The target is a ribosomal protein L7Ae/L30e/S12e/Gadd45 domain-containing protein from Delphacidae, and the sequence used may cover just one domain of it. The site is a mostly helical surface where aliphatic and aromatic side chains lie among charged ones. The binder is a 92-residue helical minibinder.

Target sequence: MALVYCERSCDIPDRQRLEAETPDVENRRIGKEVAAVLNGAIKEKRAICGLLAAIRQLELDPFRIACCLLPQHPGADRASHIHTILLQAFCYEQNIAIIQVDSQEKLKHYTSETDCSCVLILQPWSKEKDTLAEKQLLKRIRDFSTLHSIQPIFKLPAT

Starting binder: DRSQEDLRLFLRILRRMMSSNPGLRYLYAQLESLAERYVYYAQRAADEELPPAERAEAERQMFGLLERLDRRAEEILRRMRRNRRRRRRRRR

Modelled complex:
Amino acid sequence: MALVYCERSCDIPDRQRLEAETPDVENRRIGKEVAAVLNGAIKEKRAICGLLAAIRQLELDPFRIACCLLPQHPGADRASHIHTILLQAFCYEQNIAIIQVDSQEKLKHYTSETDCSCVLILQPWSKEKDTLAEKQLLKRIRDFSTLHSIQPIFKLPAT
Amino acid sequence: DRSQEDLRLFLRILRRMMSSNPGLRYLYAQLESLAERYVYYAQRAADEELPPAERAEAERQMFGLLERLDRRAEEILRRMRRNRRRRRRRRR
């Protein structure tokens, strides 16, 4: 991409950060971080899969939810689409971060679940187990969204 | 049926959203009204004791209401996304 090359040349120390990634490369790197955070949550049994289970958790205790992974749903029926919209609206109300990812099938691979229409990642069971990776991920996503003025869809690693 | 259970959860969540977000009360009230009508016709469409013609009419009404629900939900989501972007900019 010409934009990447044209922006590289001015200040070597400051430009090293700018030269490291195009938006597409940064997107895929963030996708790898999402997968890593998800895998950690799965090992700690902090992942809840499926729209129905997620909605129940939102009603029960939304403060336990660190973020919501939301895959693209090509071909979803209208009722499922409405429930997905409602889930998102509820997350916005509760200040729960929504991380859009490219594929439900990739989420199914990581979780070994049959329904990954969404995946909630819960807060760590212990405050001292707060993962720096999860906090850094959410900050990086906020920075990415602000810089590009979009709600990006992150590409998870191929399975 | 799984569809009926999902509709009941949908309605419960909608009522909770109305109680916890008064700034969007008007839009949530419209959603609740449509959702109650949708549940009514969905129950009639699934009622095997009704004549087939009445179940077919209920199905038609049900799908029309579902389309209207979809449009209202999309409007709410668009407004929430817009408000979140404004909050992020204002925090600077």

All structures and binding effects described here, however plausible, are computed rather than measured.

At the start, binder helix 1 lays Leu9, Phe10, Ile13 and Met17 across a target patch that includes Leu52, Ile55, Leu86 and Phe90, while its Glu5 and Arg12 form salt bridges with target Arg56 and Glu59. Binder helix 3 runs along the target from Arg78 to Tyr92. Each variant is made from, and compared with, the template, meaning the best design so far.

The model estimates that Arg12 to Glu together with Arg84 to Met leaves binding about the same. In helix 1, the charge reversal removes a salt bridge to target Glu59, but binder Arg16 forms one in its place, which may compensate. In helix 3, methionine rests against target Tyr92, as the arginine does. The starting design remains the template.

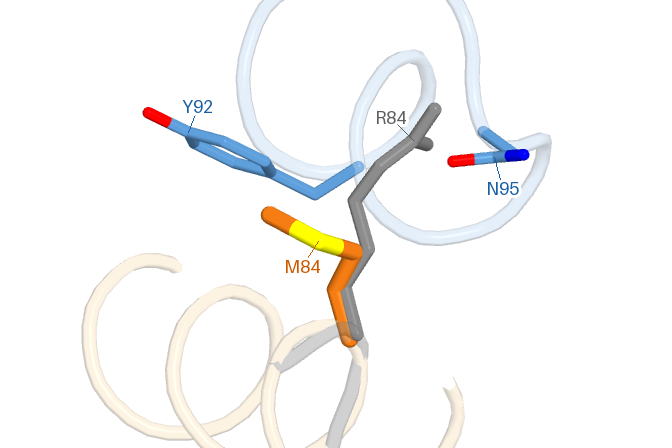
Arg84 to Met near target Tyr92 and Asn95, with the old binder laid onto the new pose; old side chains are gray, new ones orange and target residues blue. Throughout, dashed lines are the polar contacts of just the one model drawn; the discussion ignores those that don't recur across predictions.

The Met80 to Phe variant is predicted to be a worse binder than the template. This helix 3 position keeps its contact with target Tyr92, and the ring also reaches target Glu93. A rigid, nonpolar ring may sit poorly beside a carboxylate, though the contacts show no clear cause. Met80 stays.

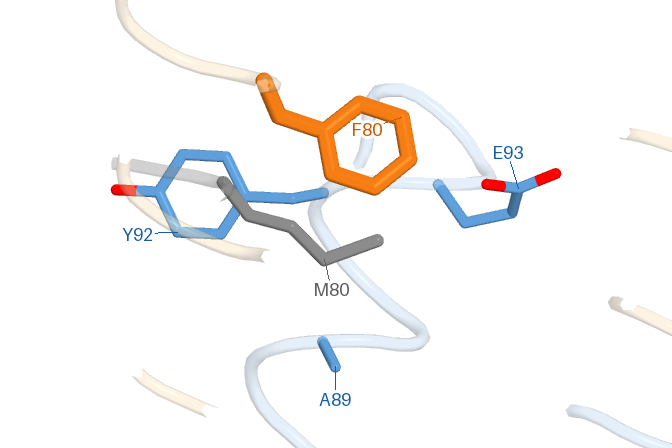
Met80 to Phe, with target Ala89, Tyr92 and Glu93.

According to the model, Asp6 to Ile combined with Leu9 to Ile likely enhances binding. In helix 1, Asp6 only grazes target Leu52 and His83, whereas Ile6 settles against both and against Leu51. Position 9 shifts from target Leu52 and Arg56 to Ile55 and Glu59, and binder Phe10 and Ile13 gain target Leu87 and Leu58, respectively. Replacing a charge with hydrocarbon beside leucines plausibly helps, but neither mutation is tested alone. Both enter the template.

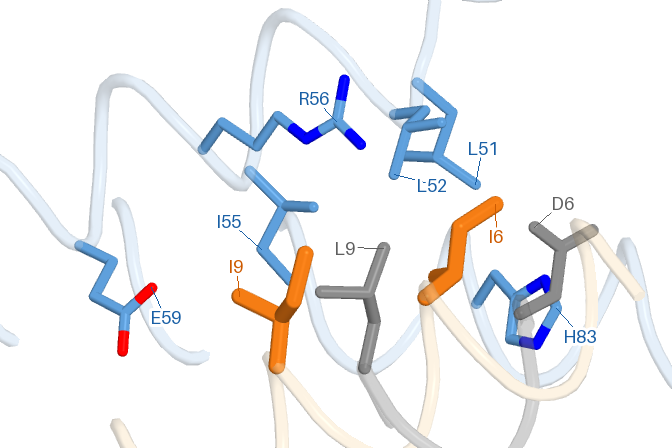
Asp6 to Ile and Leu9 to Ile, with target Leu51, Leu52, Ile55, Arg56, Glu59 and His83.

Following Leu69 to Asn and Asp70 to Gln, predicted binding is reduced. In helix 3, position 69 makes only glancing contact with target Ile82 as either residue. Gln70 adds contact with target His81, but offers target Arg78 a hydrogen bond where Asp70 supplies a salt bridge. The lost charge pairing may be responsible, as may asparagine's weak preference for helices. Neither mutation is kept.

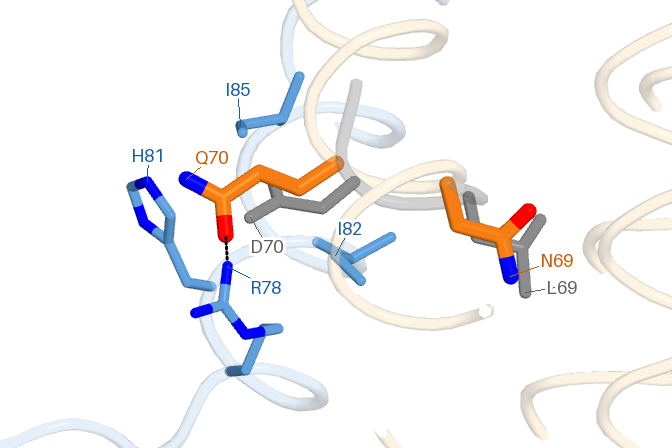
Leu69 to Asn and Asp70 to Gln, with target Arg78, His81, Ile82 and Ile85.

For Glu67 to Gln, computed binding is essentially unchanged relative to the template. The helix 3 glutamate only brushes target Arg78, and glutamine lies more fully against it. A negative charge therefore seems dispensable at this position, despite the nearby arginine. The template keeps Glu67.

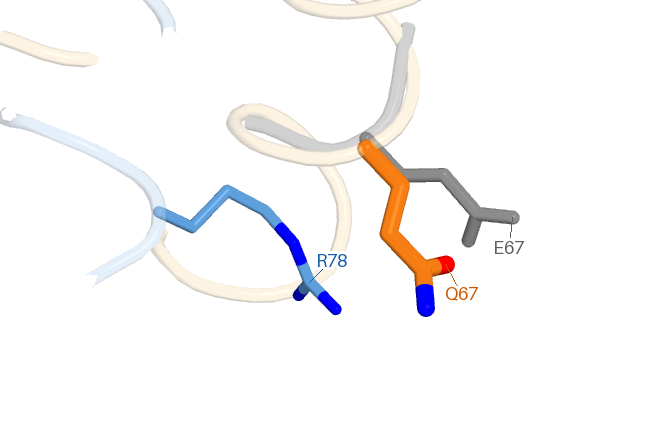
Glu67 to Gln beside target Arg78.

The model estimates that Leu14 to Lys diminishes binding. The lysine preserves this helix 1 position's contact with target Phe90 and adds a salt bridge to target Glu93, while binder Arg12 loses its packing against target Glu59. The new ion pair may not repay the cost of putting a charge beside a hydrophobic patch. Leu14 is retained.

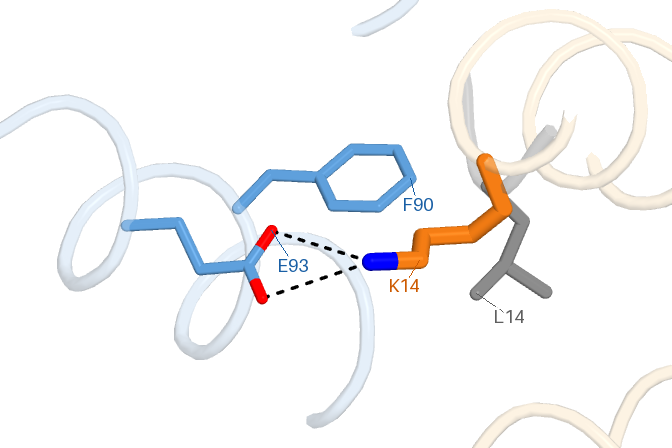
Leu14 to Lys, with target Phe90 and Glu93.

The Ile9 to Val variant is predicted to bind about as well as the template. Valine, also branched at the beta carbon but a carbon smaller, still meets target Ile55 and Glu59 from helix 1 and also touches Arg56. The extra carbon of isoleucine appears to matter little, and Ile9 stays.

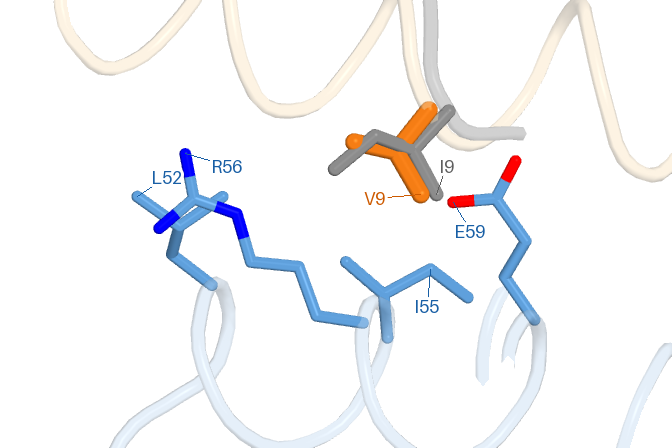
Ile9 to Val, with target Leu52, Ile55, Arg56 and Glu59.

According to the model, Leu66 to Ile likely weakens binding. Both isomers contact target Arg78, Ala79 and Ile82, but the salt bridge from binder Asp70, a turn along helix 3, to target Arg78 disappears. Branching closer to the backbone may disturb the packing that positions the arginine. The mutation is dropped.

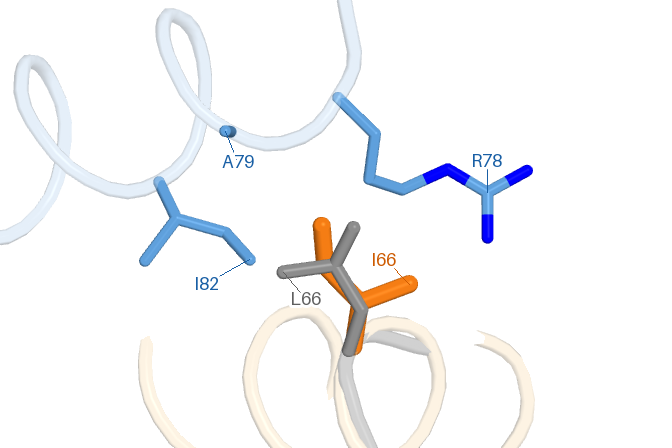
Leu66 to Ile, with target Arg78, Ala79 and Ile82.

Following Tyr28 to Arg and Glu67 to Trp, modelled binding is about the same. Position 28, in helix 2, gives up a marginal contact with target Glu93, and the tryptophan in helix 3 leans on target Arg78. Elsewhere, binder Arg87 gains a salt bridge to target Glu93 and binder Met80 loses contact with target Tyr92. These changes may be minor or may cancel, and the template stands.

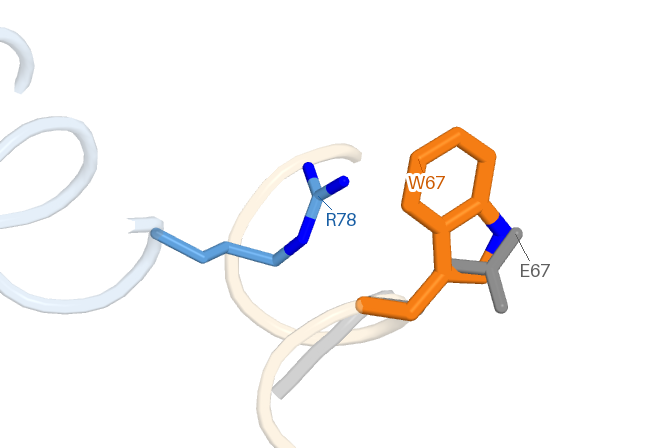
Glu67 to Trp beside target Arg78.

For Ile13 to Arg, predicted binding deteriorates relative to the template. Isoleucine reaches from helix 1 to target Ile55, Leu58, Glu59 and Phe90, whereas arginine retains only Phe90. Binder Arg12 also loses its packing against target Glu59, and binder Arg16 its hydrogen bond to that residue's backbone. A long, charged side chain seems unable to settle into this largely nonpolar spot, and Ile13 remains.

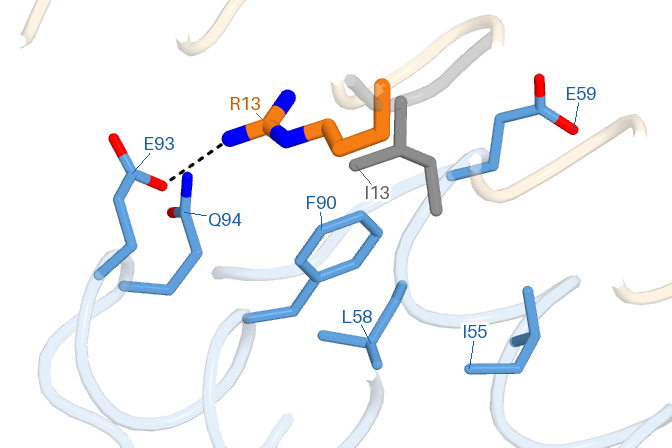
Ile13 to Arg, with target Ile55, Leu58, Glu59, Phe90, Glu93 and Gln94.

The model estimates that Leu66 to Phe diminishes binding. The ring keeps contact with target Ile82 but loses Arg78 and Ala79, and binder Asp70 again loses its salt bridge. Since isoleucine has the same side effect, leucine's particular shape probably matters more than hydrophobicity alone in this part of helix 3. Leu66 is kept.

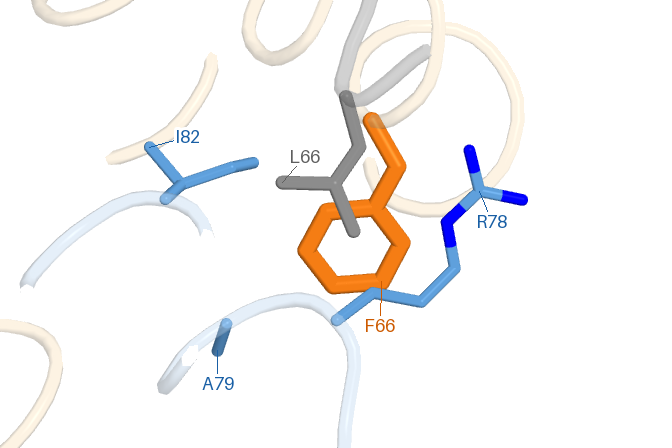
Leu66 to Phe, with target Arg78, Ala79 and Ile82.

The Leu77 to Met variant is expected to be about as good a binder as the template. Either side chain extends from helix 3 to target Ile85, Gln88 and Tyr92. Methionine is flexible and close to leucine in volume, so it can presumably cover the same surface. The template keeps Leu77.

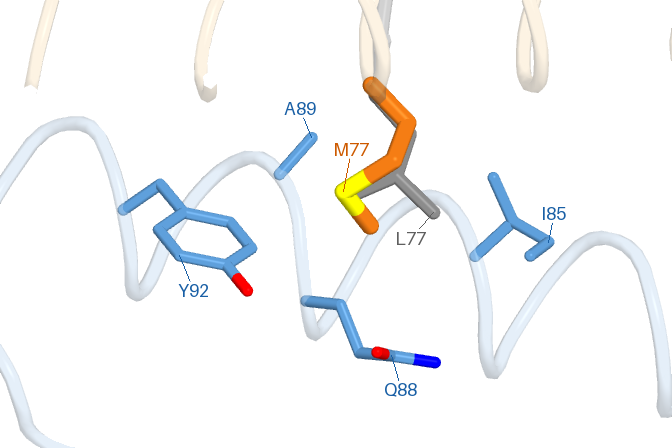
Leu77 to Met, with target Ile85, Gln88, Ala89 and Tyr92.

According to the model, Ile6 to Leu paired with Ile13 to Ala likely reduces binding. Leu6 maintains the helix 1 contacts with target Leu51, Leu52 and His83. Ala13 still touches target Glu59 and Phe90 but no longer reaches Ile55 or Leu58, and binder Ile9 and Arg12 lose packing against target Glu59. An underfilled space at position 13 is a reasonable explanation, though Leu6 may contribute. Neither mutation is carried forward.

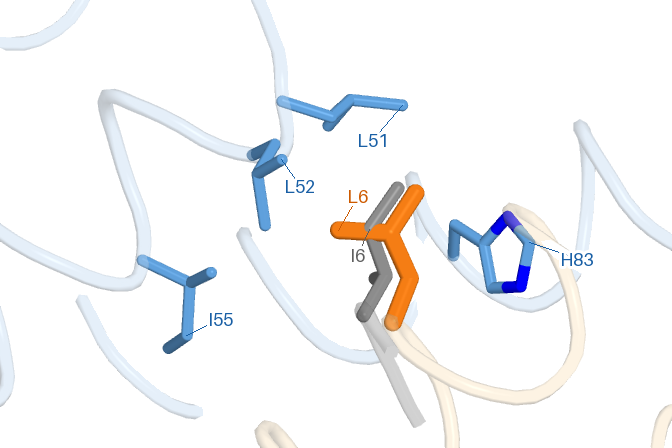
Ile6 to Leu, with target Leu51, Leu52, Ile55 and His83.

Following Phe10 to Met, predicted binding is enhanced. From helix 1, methionine keeps the ring's contacts with target Ile55, His83, Leu86 and Phe90 but gives up Leu87, and binder Leu66 loses target Ile82. The contacts alone do not explain the gain, although a flexible chain may fit among these residues with less strain than a rigid ring. Met10 joins the template.

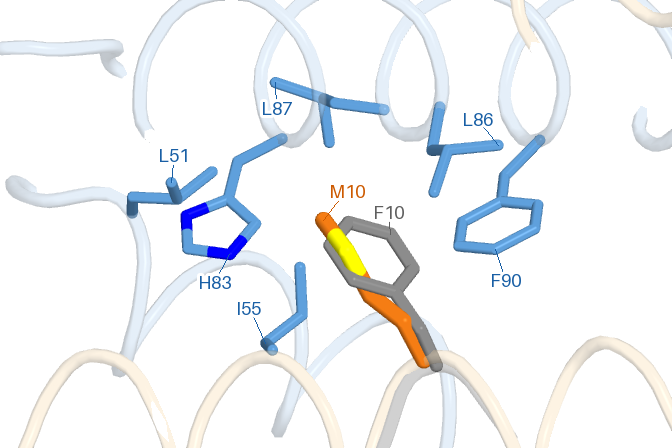
Phe10 to Met, with target Leu51, Ile55, His83, Leu86, Leu87 and Phe90.

For Ile6 to Leu with Ile13 to Met, computed binding deteriorates relative to the template. Both helix 1 positions keep their target partners: Leu51, Leu52, Ile55 and His83 for position 6, and Leu58, Glu59 and Phe90 for position 13. However, binder Arg16 loses its hydrogen bond and packing with target Glu59, and binder Met80 loses target Ala89. The new shapes may seat the binder differently, though the effect cannot be assigned to either mutation. Both isoleucines stay.

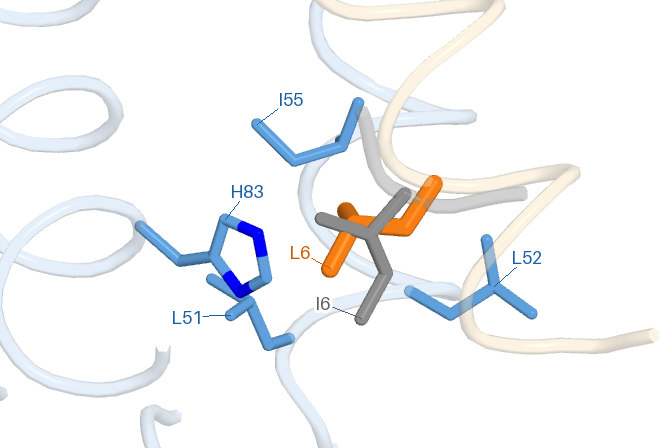
Ile6 to Leu, shown among target Leu51, Leu52, Ile55 and His83.

The model estimates that Arg81 to Lys boosts binding. In helix 3, arginine both lies against target Tyr92 and hydrogen bonds to it. Lysine keeps the packing and the positive charge without that bond. The bond thus appears dispensable, but the contacts do not reveal why lysine is preferred. Lys81 enters the template.

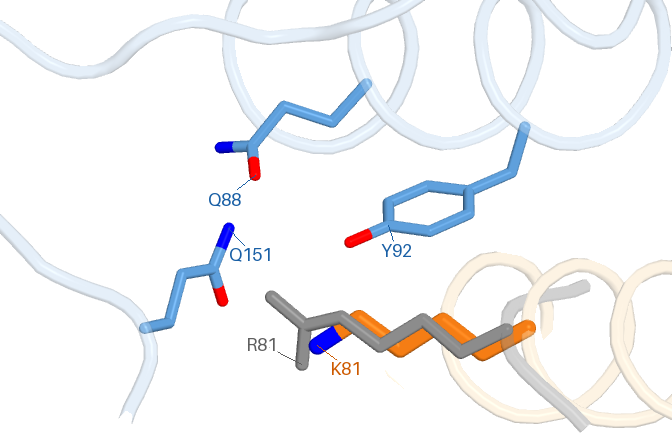
Arg81 to Lys, with target Gln88, Tyr92 and Gln151.

The Arg88 to Ala variant is predicted to bind about as well as the template. Near the end of helix 3, the arginine only skims target Arg142, while alanine contacts target Thr146. Removing a positive charge near another brings no clear benefit, perhaps because this position lies at the edge of the interface. The mutation is not adopted.

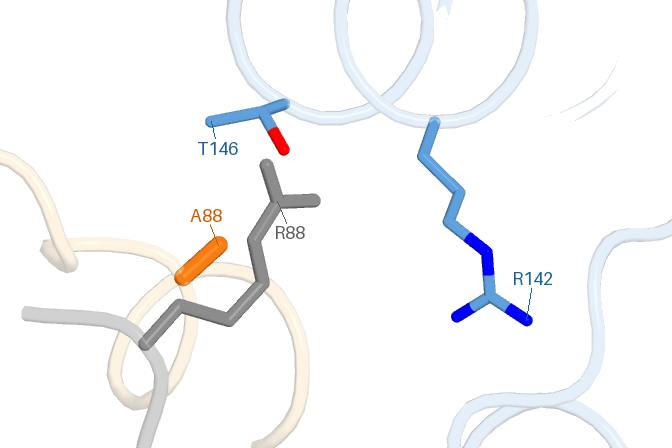
Arg88 to Ala, with target Arg142 and Thr146.

The best design overall carries Asp6 to Ile, Leu9 to Ile, Phe10 to Met and Arg81 to Lys. It is predicted to bind far better than the starting design, and its interface is modelled with confidence.

Final binder: DRSQEILRIMLRILRRMMSSNPGLRYLYAQLESLAERYVYYAQRAADEELPPAERAEAERQMFGLLERLDRRAEEILRRMKRNRRRRRRRRR

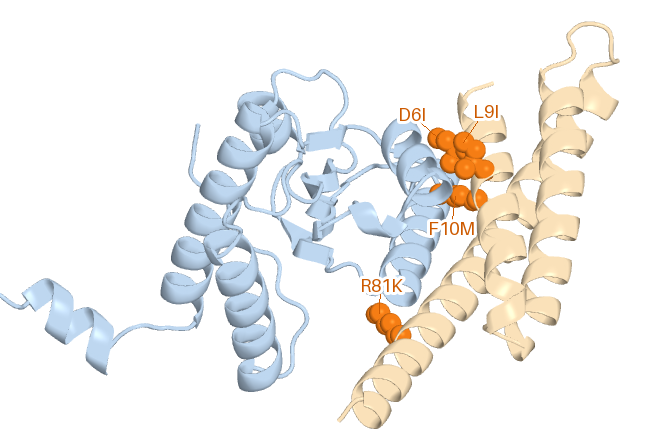
The whole final complex, with the target pale blue, the binder pale orange and the side chains that differ from the start as orange spheres.

Against this target, the predictions favor a binder whose helix 1 presents a continuous nonpolar face. Isoleucine at position 6 meets target Leu51, Leu52 and His83, and either isoleucine or valine serves at 9. Methionine is preferred to phenylalanine at 10, between target Ile55, His83, Leu86 and Phe90. Isoleucine at 13 spans target Ile55, Leu58 and Phe90, with leucine at 14 also covering Phe90. Charges suit the border of this face, where binder Glu5 pairs with target Arg56, and binder Arg12 and Arg16 engage target Glu59.

On helix 3, the predictions favor leucine at 66 and aspartate at 70 around target Arg78. Toward target Tyr92 and Glu93, they favor leucine or methionine at 77, methionine at 80 and lysine at 81. Binder positions 28, 67, 84 and 88 appear tolerant of the replacements tried. The changes to avoid, by these predictions, are a positive charge at 13 or 14, phenylalanine at 66 or 80, and isoleucine at 66, along with the pairing of Asn69 with Gln70 and of Leu6 with either Ala13 or Met13.